User: A phenylalanine stands out among the small and acidic residues at this site on a response regulator from Methylocystaceae. I have a 65-residue minibinder for it.

Target sequence: MSGNEPIRILVVEDEPAIAADLCFVVEEVGYEIGGTASSVDEALKLIEHEEIDGVILDANLRGSSSASVADALRAKKLPFFVLSGYLQRQLPEPLCGAPFLAKPYDQDELTSRILALARQ

Starting binder: NRRKLVIREMFKLRAEEKGKEFTPEQIKERSKSEAVVLERMSKSPRLANYFVEMYPAFKKILELQ

Modelled complex:
Amino acid sequence: MSGNEPIRILVVEDEPAIAADLCFVVEEVGYEIGGTASSVDEALKLIEHEEIDGVILDANLRGSSSASVADALRAKKLPFFVLSGYLQRQLPEPLCGAPFLAKPYDQDELTSRILALARQ
Amino acid sequence: NRRKLVIREMFKLRAEEKGKEFTPEQIKERSKSEAVVLERMSKSPRLANYFVEMYPAFKKILELQ
């Protein structure tokens, strides 16, 4: 009974290969994919309408900042980390205060970030 | 070889869609990240199969000989 409740992760990423790699690791650690989004609007809808326990948030979606998604996640107290090819201090404020993973990422570091989502 | 062909086709599809939305520097950075994942796919049939299940449109590209 305990321990079999799936942790549901939302993956917000607009690059197909990266989205698949992220989802693959989420499932490899035993979590469930609660949804995938490739735009700010898709992410906001899923956050509002789906049961989500944690979020992997790309800092940039189709050329636009994902800062508004980070604002929504903080308002709902949903844990998330930010994935970016930019330096953390170059990110808009809603993004720069979150746990950060640089692209290209190490699989061990990615796994650690994903596991931490379930523990806050 | 097959890896190079897949990487080229992924860049081509992405560039046609995203080149209008990104600066040249952003394209270069995103291309580096994508290439690392594509290299992992070339070494992991499980990851490659997972990718084509999520994005069936890329199945032909990954099956090129």

With this as the baseline, what does V37A in the binder's second helix do?

Reply: All structures and outcomes here are a structural model's predictions, plausible but unmeasured. V37A ranks worse. Valine rests against the target's A17, I18 and D21, and alanine is probably too short to fill that space, though the variant has no reliable pose.

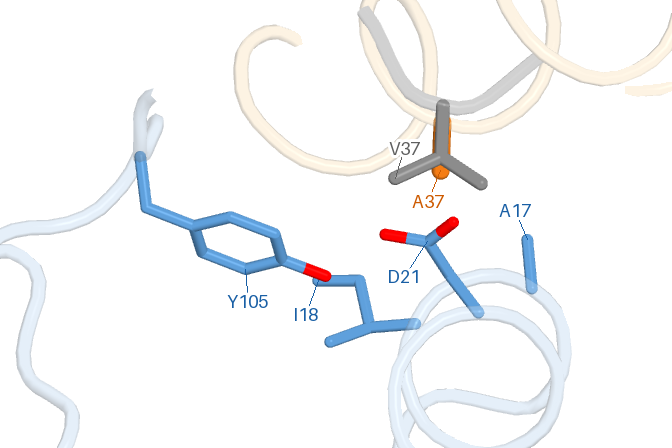
V37A beside target A17, I18, D21 and Y105, with the old side chain gray, the new one orange and target residues blue. The close-ups each come from a single predicted structure, whose polar contacts are dashed; a bond that most other predictions lack is treated as absent in the text.

User: What about E29R, in the same helix?

Reply: The ranking hardly moves, so E29 stays. Both side chains touch the target's G85, and arginine adds a hydrogen bond to its backbone. Elsewhere, binder M10 reaches target A17 while binder S33 leaves target K103.

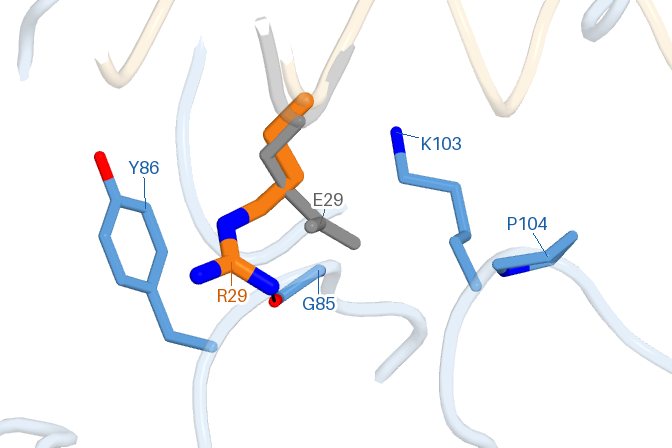
E29R with target G85, Y86, K103 and P104.

User: And R30Y next door?

Reply: It comes out far behind in the prediction, with no dependable placement. R30 forms salt bridges with the target's D14 and E15, and a neutral tyrosine presumably cannot satisfy this acidic loop.

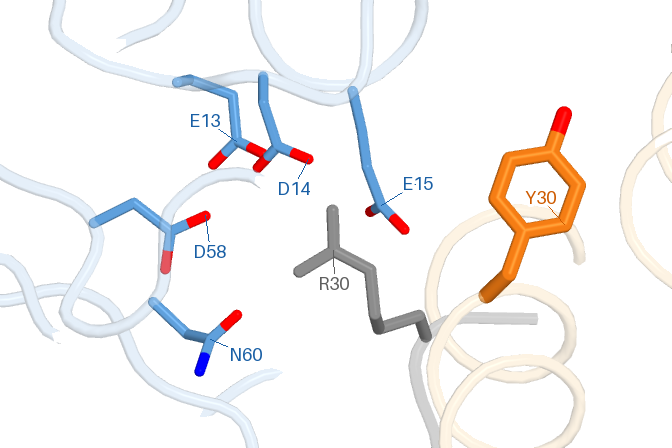
R30Y with target E13, D14, E15, D58 and N60.

User: How does M54K in the third helix fare?

Reply: The modelled interaction gets much weaker. Methionine lies across the target's A19, A20 and C23. A charge may fit poorly on that nonpolar patch in this baseline, but lysine's position is uncertain.

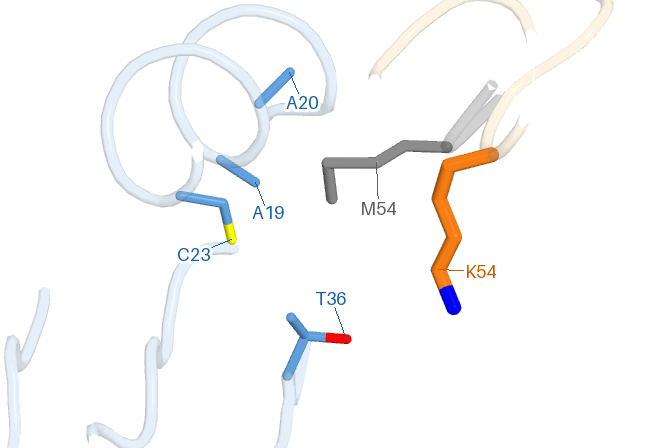
M54K laid onto the earlier pose, with target A19, A20, C23 and T36.

User: What happens with R40M in the second helix?

Reply: This variant ranks far worse and cannot be placed with confidence. Arginine makes a salt bridge with target D21 and touches Q107. Methionine is also long but has no charge to offer D21, which is the likely cost.

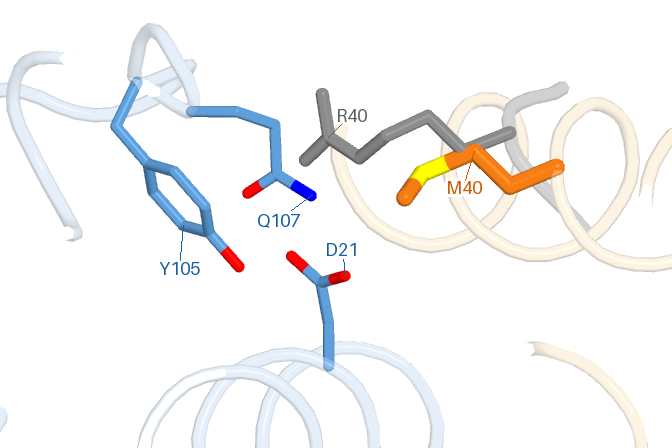
R40M laid onto the earlier pose, with target D21, Y105 and Q107.

User: And Y50H in the third helix?

Reply: It comes out about level, and the baseline stands. Tyrosine covers the target's A20, C23, F24 and E27, hydrogen-bonding to E27. Histidine keeps A20 and F24 and bonds to the A20 backbone, which may compensate for its smaller ring.

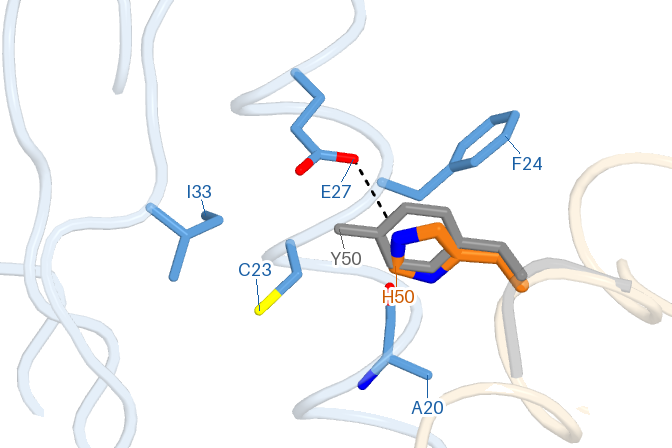
Y50H with target A20, C23, F24, E27 and I33.

User: What does R40K do?

Reply: The predicted interaction gets far weaker, and no trustworthy pose emerges. Lysine keeps the positive charge, so the pairing with target D21 seems to need arginine's reach or its broad, hydrogen-bonding tip as well.

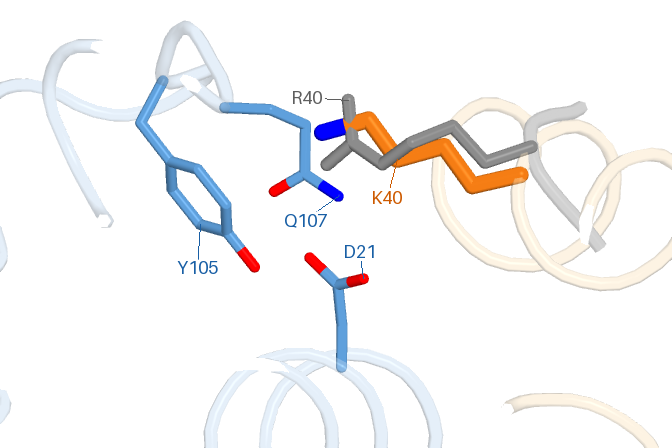
R40K laid onto the earlier pose, with target D21, Y105 and Q107.

User: How about F51L in the third helix?

Reply: It falls behind in the prediction. The phenylalanine ring spans the target's P16, A17 and A20. Leucine probably covers these small residues less well, although its contacts are unresolved.

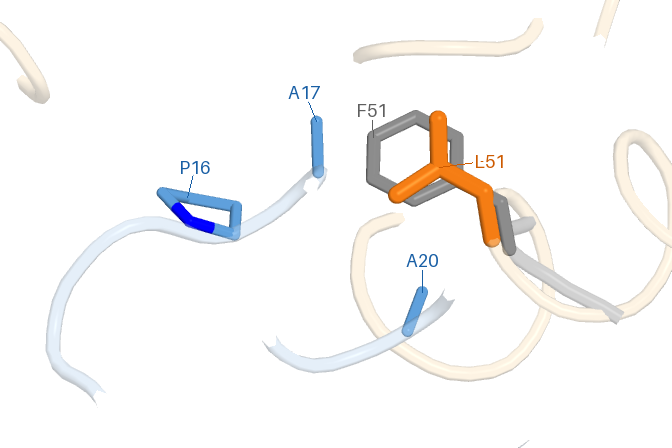
F51L with target P16, A17 and A20.

User: And M54R?

Reply: It ranks far worse, leaving the starting design as the baseline. As with lysine, a charged group replaces the methionine facing target A19, A20 and C23, and the model settles on no clear pose.

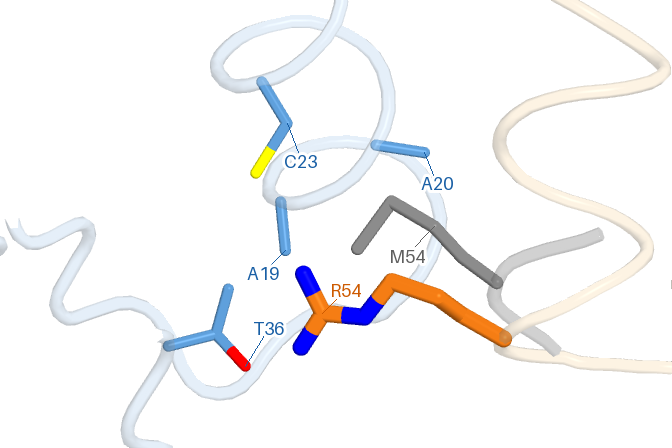
M54R laid onto the earlier pose, with target A19, A20, C23 and T36.

User: What about K18I in the first helix?

Reply: The modelled interaction gets stronger, and this variant becomes the baseline. Lysine's salt bridge with target D14 gives way to isoleucine lying against R62, whose long stem may suit an uncharged neighbor. Binder R40 gains a hydrogen bond to the backbone of target Y105, while binder F22 leaves target R62 and G63, and binder E29 leaves target G85.

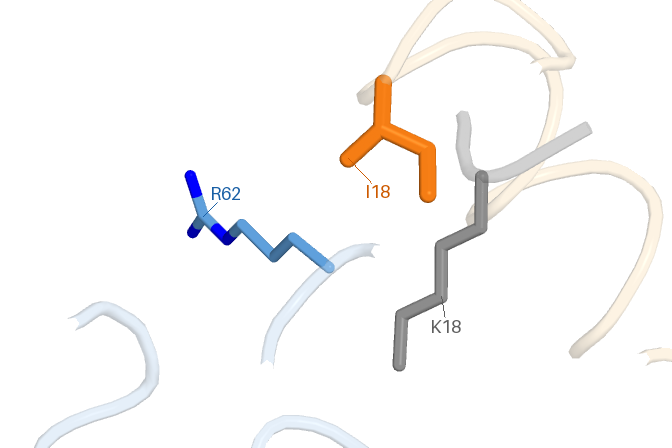
K18I with target R62, the old binder laid onto the new pose.

User: How does M54R do on this baseline?

Reply: It ranks about the same and is not kept. Methionine here touches target A20 and C23, whereas arginine only grazes C23 and T36. The earlier penalty apparently depends on the rest of the binder, and the contacts do not show why.

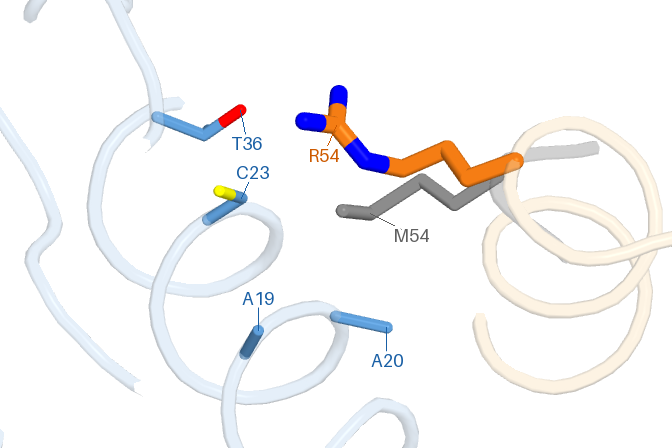
M54R with target A19, A20, C23 and T36.

User: What does E34L in the second helix do?

Reply: It comes out far ahead in the prediction and joins K18I in the baseline. Glutamate sits against the target's E15, putting two negative charges together. Leucine keeps that contact and probably relieves the repulsion. Binder R30 no longer rests against E15 but retains its salt bridges.

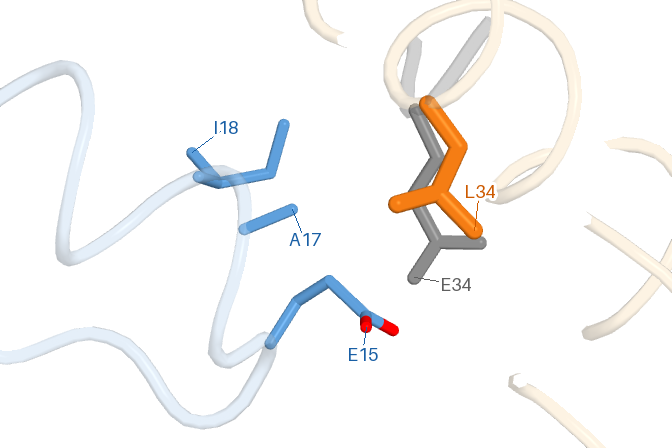
E34L with target E15, A17 and I18.

User: And F58Y in the fourth helix?

Reply: This replacement ranks better and is carried forward. Either ring lies against target P16, while binder S33 shifts from the target's K103 to its I18. These contacts leave the benefit of the added hydroxyl unexplained.

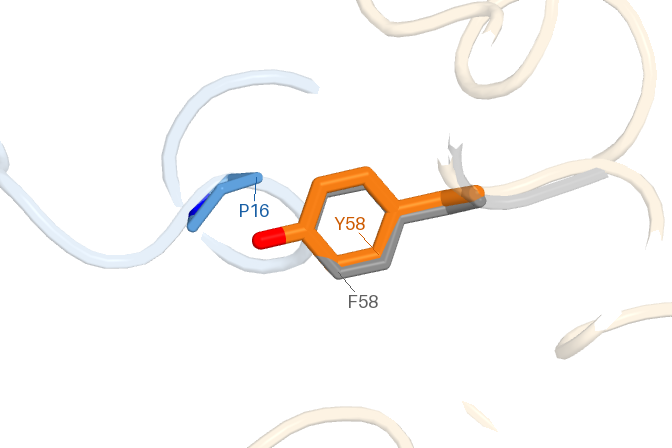
F58Y with target P16.

User: What about V37Y?

Reply: The modelled interaction gets weaker, so valine stays. Tyrosine keeps target I18 and D21, gives up A17 and reaches P104 and Y105. Binder E29 loses its hold on target G85, present again in this baseline, and binder S33 leaves target I18. The bulky ring may nudge the helix out of place.

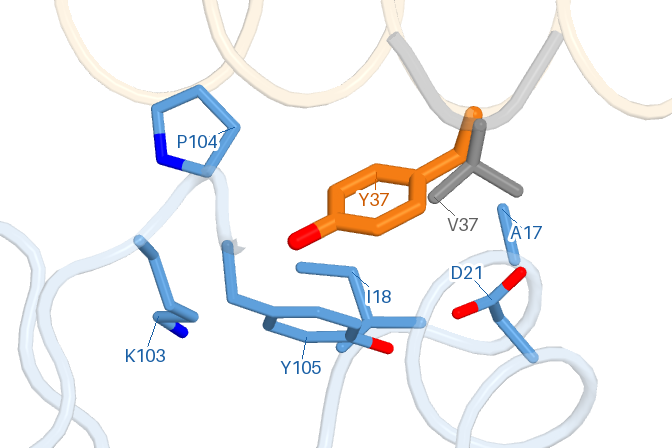
V37Y with target A17, I18, D21, K103, P104 and Y105.

User: How does K20Y, in the loop after the first helix, compare?

Reply: The prediction is essentially unchanged, and K20 remains. Its hydrogen bond to the backbone of target R62 is traded for a ring resting on R62 and G63, seemingly an even exchange.

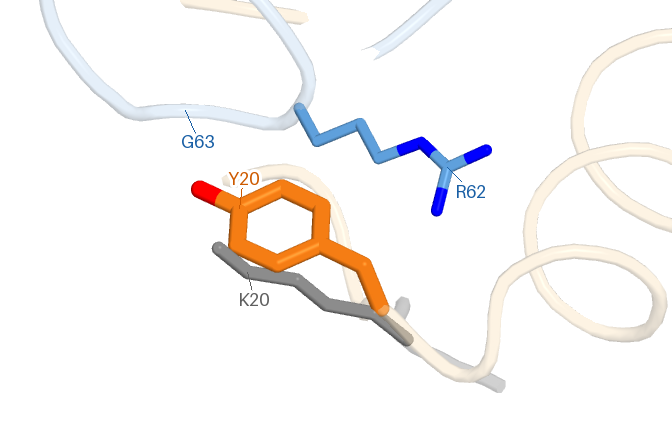
K20Y with target R62 and G63.

User: And R46P in the third helix?

Reply: It roughly ties with the baseline and is not adopted. Proline still touches target F24 but loses arginine's salt bridge with E28, suggesting that this bridge contributes little.

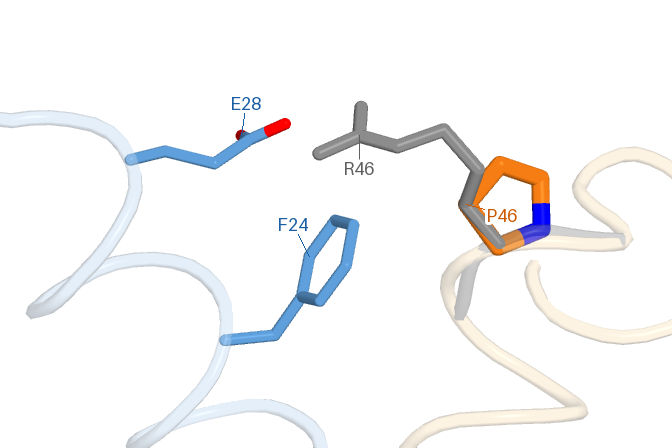
R46P with target F24 and E28.

User: What happens with R40L?

Reply: It lands far behind in the prediction, without a reliable pose. Leucine cannot form the salt bridge with target D21. Alongside methionine and lysine, it points to a need for both arginine's charge and its shape.

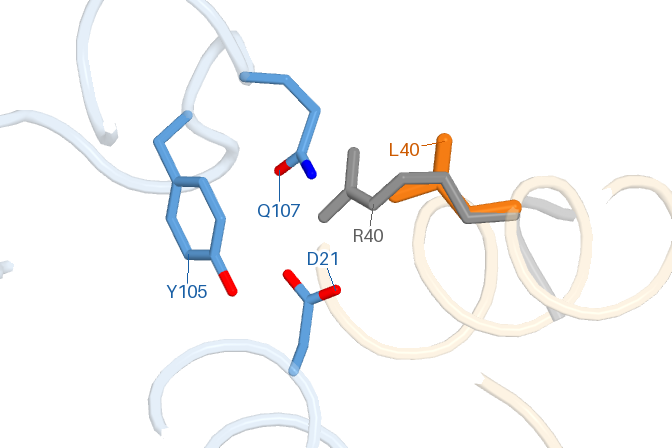
R40L laid onto the earlier pose, with target D21, Y105 and Q107.

User: Which design ranks best overall?

Reply: The variant combining K18I, E34L and F58Y, which ranks far better than the start and has a confidently predicted interface.

Its sequence: NRRKLVIREMFKLRAEEIGKEFTPEQIKERSKSLAVVLERMSKSPRLANYFVEMYPAYKKILELQ

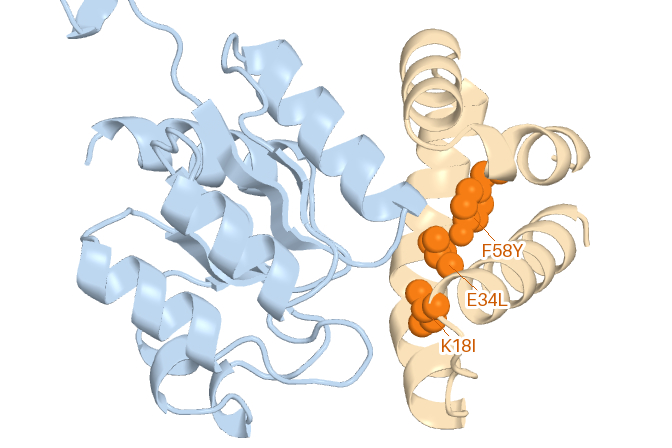
The final complex, with the target pale blue, the binder pale orange and side chains that differ from the start as orange spheres.

User: What does this target want from a binder?

Reply: The predictions favor arginines at binder positions 30 and 40, the first facing target D14 and E15, the second facing D21. They also favor a closely fitted nonpolar surface: valine at 37 over a smaller or much larger side chain, and phenylalanine at 51 across target P16, A17 and A20. Methionine is the safer choice at 54, where a positive charge can be costly, depending on the baseline.

Around this core, they prefer leucine at 34 beside target E15, isoleucine at 18 against target R62 and tyrosine at 58 on target P16. Binder positions 20, 29, 46 and 50 each tolerate the one alternative tried. The things to avoid are an acid next to target E15, the loss of either key arginine and a poor size match at 37 or 51.